# Fitting a nanobody to a DUF4440 domain-containing protein

A glutamate on one of the target's helices sat in the middle of this binding site, ringed by side chains from the nanobody's framework and all its CDR loops. The target was a DUF4440 domain-containing protein from Desulfovibrionaceae, and the sequence used may represent a single domain of it.

Target sequence: MIDQDNAGKELRDKIEMYRESIIHADKPELAEQVWDTAPETSFIHPRGHERGWEAIRDNFYTKTMANTFSRRELRLTGEPIIHLYGDAAVAEFDWEFTATRRADNGERHTSGRESQIYVRRPGRGWRLVHVHYSGPAATA

Starting nanobody: QVQLQESGGGLVQPGGSLRLSCAASGDVDSILIMGWYRQSPGKQRELVATINSYGYPSHVYSVKGRFTISRENAKNAWYLQMNSLKPEDTGVYYCHALTRSFESSWGQGTQVTVSS

In silico complex, binder last:
Amino acid sequence: MIDQDNAGKELRDKIEMYRESIIHADKPELAEQVWDTAPETSFIHPRGHERGWEAIRDNFYTKTMANTFSRRELRLTGEPIIHLYGDAAVAEFDWEFTATRRADNGERHTSGRESQIYVRRPGRGWRLVHVHYSGPAATA
Amino acid sequence: QVQLQESGGGLVQPGGSLRLSCAASGDVDSILIMGWYRQSPGKQRELVATINSYGYPSHVYSVKGRFTISRENAKNAWYLQMNSLKPEDTGVYYCHALTRSFESSWGQGTQVTVSS
Repeated sequence: MIDQDNAGKELRDKIEMYRESIIHADKPELAEQVWDTAPETSFIHPRGHERGWEAIRDNFYTKTMANTFSRRELRLTGEPIIHLYGDAAVAEFDWEFTATRRADNGERHTSGRESQIYVRRPGRGWRLVHVHYSGPAATA
Repeated sequence: QVQLQESGGGLVQPGGSLRLSCAASGDVDSILIMGWYRQSPGKQRELVATINSYGYPSHVYSVKGRFTISRENAKNAWYLQMNSLKPEDTGVYYCHALTRSFESSWGQGTQVTVSS
């Protein structure tokens, strides 16, 4: 039987580690502990659709985050909403991202909204299997 | 500060097994993620496996099914069981700890050589 308090605590810890994995994109062990490192894992973002863990690692963490920016900050704006569905969970939150570009040392500031899907894996705990994020809601 | 000490490396034939051990001392309560890296000659150090404070492991694809990271619950120690070793597994293996402040601590490294 899944303990609801333990699942909620573990999922909040995973969201925090997800945040840190982006801030510290050069620390691969953070992302490896957050994501399900499987070919079915996927990530939809404004610049592409990464299919499988290796694409997420290479195209998002390495290319888009670590190689593009010398400094990254990611802040959640408000408490994440987490809903449990047995061995699956959905997390929803808004965020702000601030970074320094390597190419010109300029500042980048963006914001957006995100949904995440976690699955509980036997012997491995909760793992992130899908992320979809976009910019802020359109105004017209 | 966290101090790490590895043991268990050596020379082994292809298909053989080795078990690496890492013992941690010092500020062990600060450890967030325990792990193993390896470095082949002329290559960058690469992550092999991790285990978190809940005891949940992760392994990179190239060693999945052959290597198993584990920890002893009451000890500040973790292990890498390496089975079905291949020549491409040859390298220096480092135990690693990532602290809650996101600082790395490294062991000195132990040589693993897989050859006929």

That glutamate was E29. In the starting model, binder Y37 and H96 hydrogen-bonded to it, while I33, L47, T50 and L98 packed around it. Nearby, CDR2 hydrogen-bonded to target Q33 and CDR3 covered target L30. Residues are numbered sequentially along each chain, without an antibody numbering scheme.

All structures were computer models, and the effects on binding were predicted from them rather than measured. Each candidate carried one replacement in the current lead, the best design up to that point.

## 1. Y56F

Replacing Y56 in CDR2 with phenylalanine left predicted binding about the same. Either ring lay against target G123, R124 and G125, and the backbone hydrogen bond to target Q33 persisted. The tyrosine hydroxyl therefore seemed to contribute little. The current lead kept Y56.

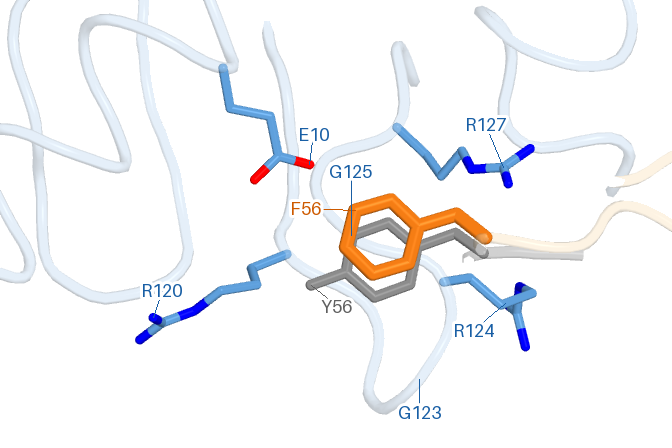
Y56F is shown near target G123, R124 and G125, with the old side chain in gray, the new one in orange and target residues in blue. The close-ups each come from a single predicted structure, whose polar contacts are dashed; the text goes by what most predictions agree on, which may be fewer bonds.

## 2. H96K

The CDR3 replacement H96K came out ahead in the prediction. Histidine had touched target E29 and hydrogen-bonded to it, whereas lysine kept the packing and formed a salt bridge. Lysine holds a positive charge far more reliably than histidine at neutral pH, which probably made it the better partner for the carboxylate.

Binder Y37 also gained packing against E29, while I33 lost contact with target M17 and L98 with E29. This candidate became the current lead.

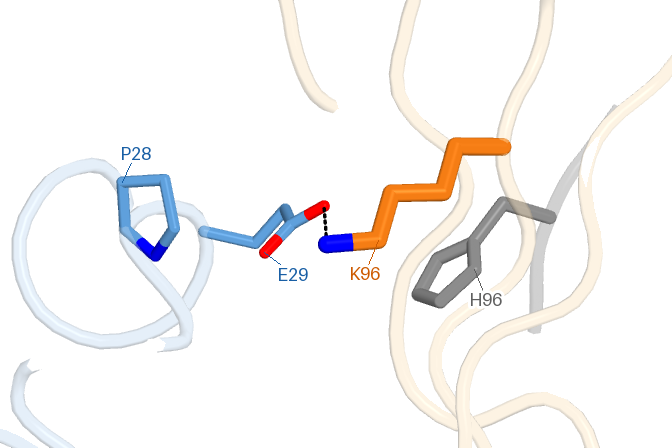
H96K is shown beside target P28 and E29.

## 3. I33T

With I33T in CDR1, predicted binding was far weaker. Isoleucine had nestled against target E29, L30 and Q33, but the threonine variant could not be placed on the target with confidence. Threonine is smaller and more polar, so a loss of hydrophobic packing was a plausible cause. I33 stayed.

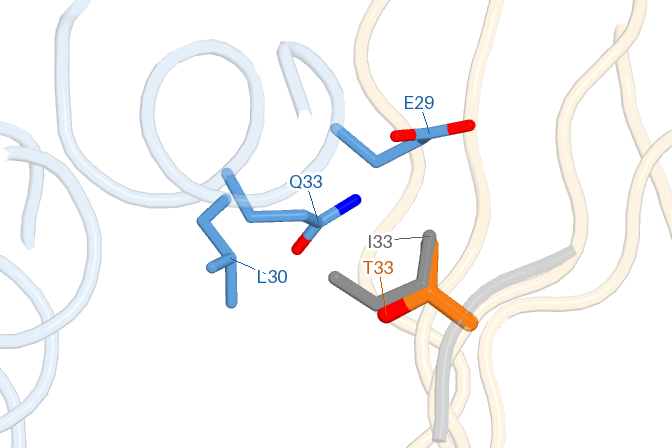
I33T is overlaid on the earlier design's pose, near target E29, L30 and Q33.

## 4. S58R

The calculation strongly disfavored S58R in CDR2. In the current lead, serine hydrogen-bonded to target R127 and the backbone of target E32. No reliable arrangement emerged with arginine, which may have been too long for the space and would have brought a positive charge close to R127. The replacement was dropped.

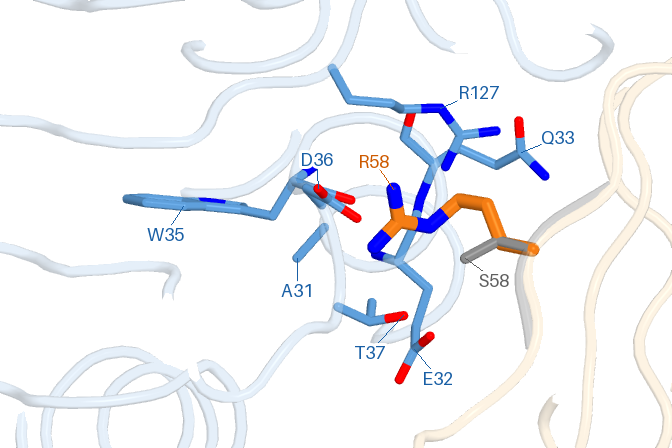
S58R is laid onto the earlier design's pose, with target residues including E32, T37 and R127.

## 5. Y56V

Y56V came out far behind in the prediction. The tyrosine ring had rested along target G123, R124 and G125, and with valine the modelled complex became uncertain. Glycines leave the backbone accessible to a flat ring, and a short, branched side chain probably could not cover the same surface. Tyrosine was retained.

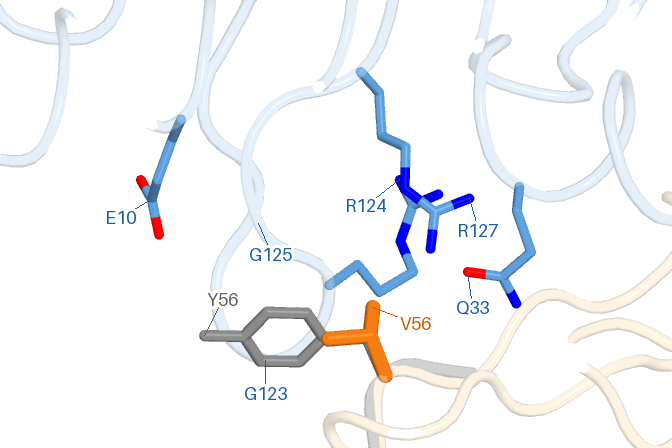
Y56V is superimposed on the earlier design's pose, beside target Q33, G123, R124 and G125.

## 6. F102L

In CDR3, F102L finished roughly level with the current lead in the calculation. Phenylalanine had contacted target E20, H24 and L30. Leucine kept H24 and L30 and exchanged E20 for K27, suggesting that this patch accepted a hydrophobic side chain with or without a ring. The current lead kept F102.

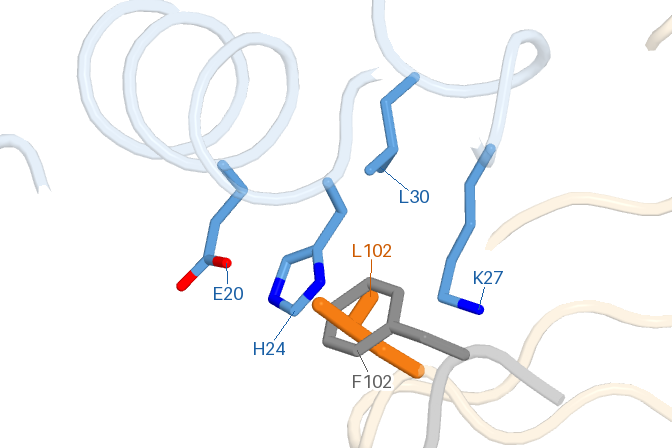
F102L appears among target E20, H24, K27 and L30.

## 7. L98Q

L98Q, also in CDR3, was predicted to destabilize the complex severely. Leucine had leaned against target K27 and L30, and the glutamine variant yielded no trustworthy pose. Although similar in size, glutamine ends in a polar amide, probably a poor match for the target's leucine and the hydrocarbon stem of its lysine. The candidate was set aside.

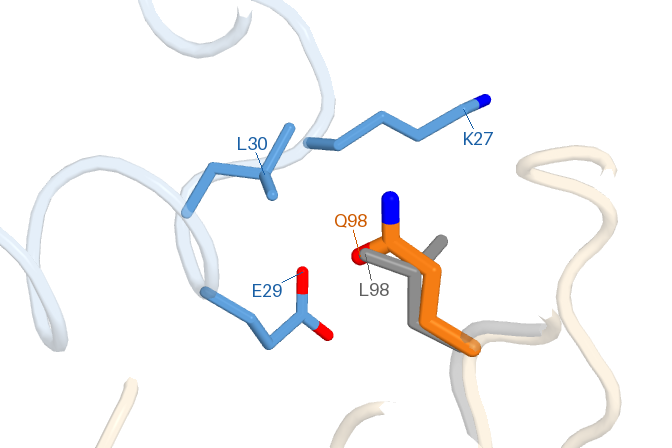
L98Q is placed on the earlier design's pose, near target K27, E29 and L30.

## 8. L98W

Predicted binding was weaker with L98W. Tryptophan kept leucine's contacts with target K27 and L30, reached H24 and E29, and hydrogen-bonded to E29. Elsewhere, binder I33 traded target E29 for M17, binder F102 lost target H24, and binder Y54 gained a hydrogen bond to target K9 and packing against E10.

The contacts alone did not explain the decline, though the larger ring may have shifted its neighbors into a poorer fit. L98 remained.

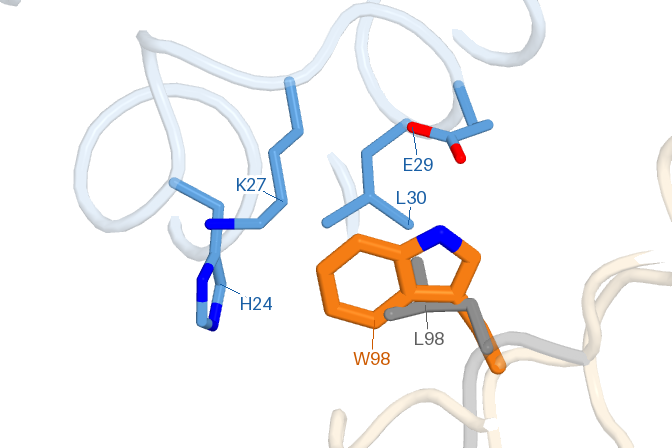
L98W is shown with target H24, K27, E29 and L30, with the old binder laid onto the new pose.

## 9. S58D

The S58D candidate fell far behind in the prediction. Serine had linked target R127 and the E32 backbone, but with aspartate there was no dependable model of the complex. Aspartate could in principle pair with R127, yet it would also sit near the acidic side chain of E32, and it cannot ordinarily donate a hydrogen bond as serine does. Either drawback may have mattered, and serine stayed.

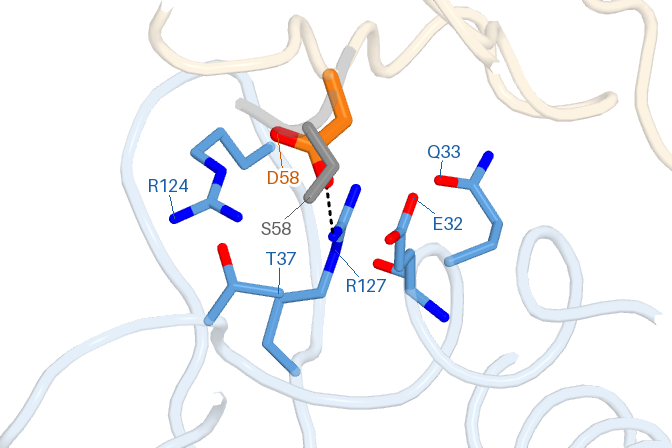
S58D is drawn with target E32, Q33, T37, R124 and R127.

## 10. N52D

The calculation favored N52D in CDR2. Asparagine had both hydrogen-bonded to target Q33 and packed against it. Aspartate kept only the packing, while binder Y37 gained a contact with target P28.

These changes offered no clear reason for the gain. The two side chains are nearly the same shape, so the added charge or a small shift in pose may have been responsible. The candidate became the current lead, now carrying H96K and N52D.

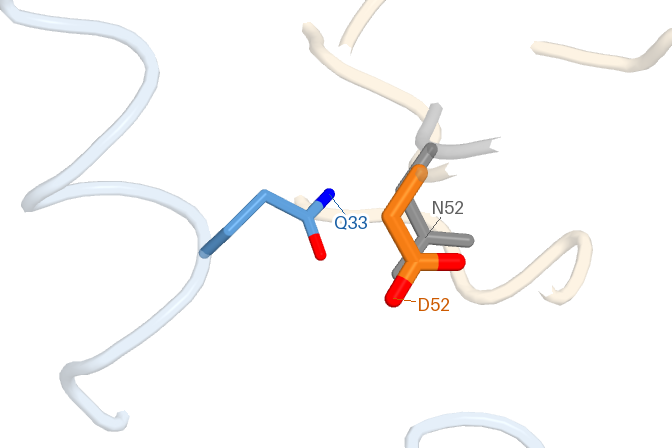
N52D is shown next to target Q33.

## 11. L98K

L98K made predicted binding much weaker. Where leucine had rested on target K27 and L30, lysine gave no convincing bound arrangement. Target E29 was close enough to be a possible partner, but so was the like-charged K27. Together with the glutamine result, this suggested that the position needed a nonpolar side chain. Leucine was kept.

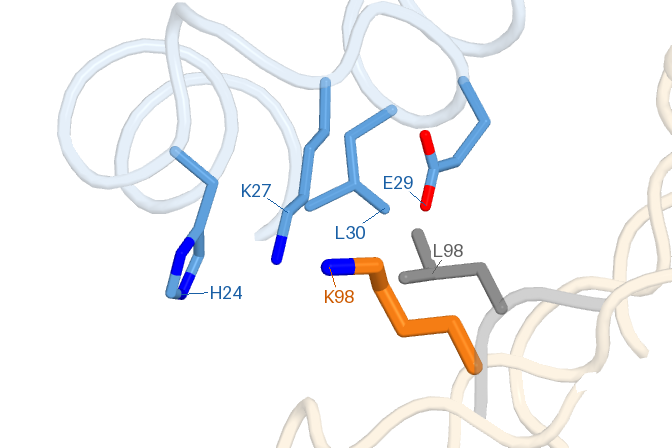
L98K appears with target H24, K27, E29 and L30.

## 12. T50W

The CDR2 replacement T50W was heavily disfavored by the calculation. Threonine had fitted against target E29 and Q33, hydrogen-bonding to Q33 through both its side chain and its backbone. The tryptophan variant's position on the target was uncertain. Its bulky ring probably crowded a close-fitting part of the interface, besides removing the hydroxyl. T50 stayed.

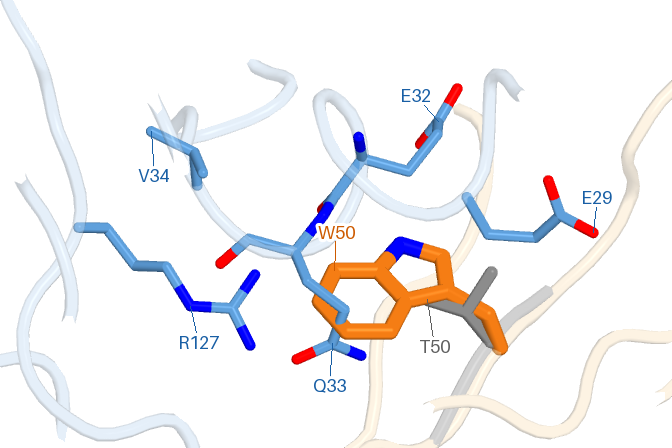
T50W is overlaid on the earlier design's pose, among target residues including E29, E32 and Q33.

## 13. S58K

S58K was predicted to destabilize the complex greatly. Lysine kept serine's hydrogen bond to the target E32 backbone, added one to the W35 backbone, packed against E32 and T37, and formed a salt bridge with E32. However, the hydrogen bond to target R127 gave way to a close approach of like charges, and binder K64 came near target R124 as well.

Binder Y37 also lost its packing against target E29, H59 its backbone hydrogen bond to target T37, and Y61 its contact with target P39. Repulsion and disturbed neighbors seemed to outweigh the new bonds. Given the arginine and aspartate results, this position apparently suited a small, neutral residue, and S58 was retained.

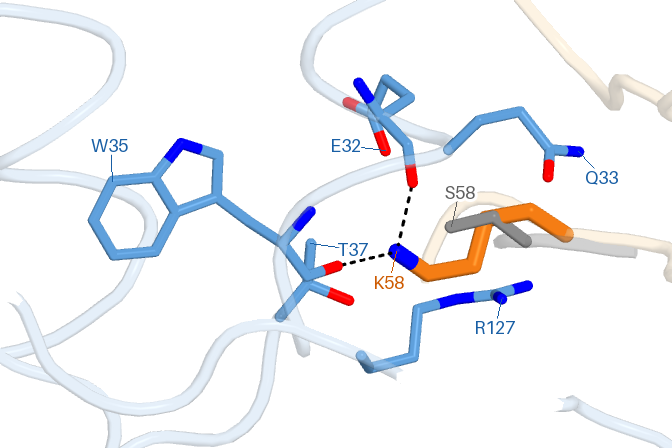
S58K is shown with target E32, Q33, W35, T37 and R127.

## 14. S104D

Predicted binding was stronger with S104D in CDR3. Serine had only grazed target K27, whereas aspartate formed a salt bridge with it. Binder S58 gained a hydrogen bond to target E32, although binder Y37, H59 and Y61 lost contacts with target P28, T37 and P39, respectively.

The likeliest source of the gain was a charge pair at a position that had contributed little. S104D joined H96K and N52D in the current lead.

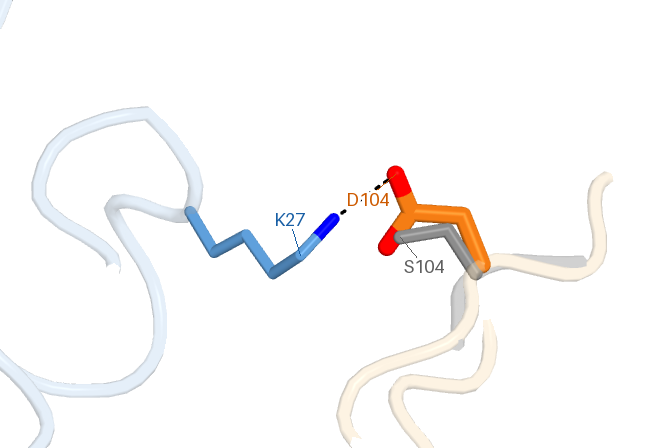
S104D is drawn beside target K27.

## 15. Y56E

With Y56E, the candidate came out far behind in the prediction. Glutamate kept the backbone hydrogen bond to target Q33 and formed salt bridges with target K14 and R127, but gave up the ring's packing along G123, R124 and G125. Binder S58 exchanged a hydrogen bond to target E32 for one to R127, H59 and Y61 regained their contacts, and I33 lost a contact with target M17.

Since phenylalanine was tolerated and valine was not, the missing aromatic ring was the most consistent explanation. The current lead was unchanged.

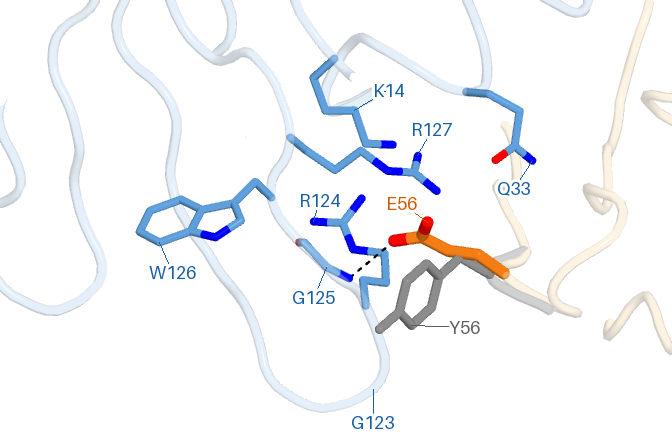
Y56E is shown near target K14, Q33 and the stretch from G123 to R127.

## The final design

The best design overall combined H96K, N52D and S104D. Its predicted binding was far stronger than that of the starting nanobody, and its interface was modelled with confidence.

Final sequence: QVQLQESGGGLVQPGGSLRLSCAASGDVDSILIMGWYRQSPGKQRELVATIDSYGYPSHVYSVKGRFTISRENAKNAWYLQMNSLKPEDTGVYYCKALTRSFEDSWGQGTQVTVSS

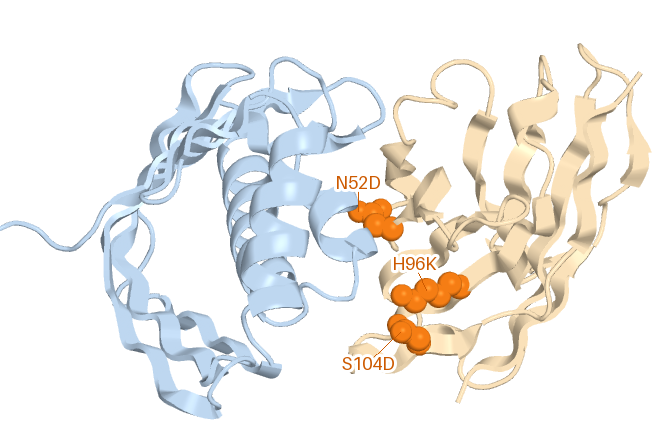
The whole final complex is shown with the target in pale blue, the binder in pale orange and the side chains changed by H96K, N52D and S104D as orange spheres.

## What this target wants from a binder

The predictions favored complementary charges around a close-fitting core. Target E29 was best served by lysine at binder position 96, supported by Y37 and L47, and target K27 by aspartate at 104. Aspartate was also preferred to asparagine at 52, beside target Q33, for reasons that remained unclear.

Around target L30, the calculations favored hydrophobic side chains: isoleucine at binder position 33, leucine at 98, and either phenylalanine or leucine at 102. The target stretch from G123 to G125 called for an aromatic ring at 56. Small hydroxyl-bearing residues suited positions 50 and 58, facing target Q33 and E32.

The predictions argued against polar replacements at 33 and 98, tryptophan at 50 or 98, a charge of either sign at 58, and loss of the ring at 56. New salt bridges were favored when they built on an existing polar contact or used a nearly idle position, and disfavored when they displaced a ring or a small residue that already fitted.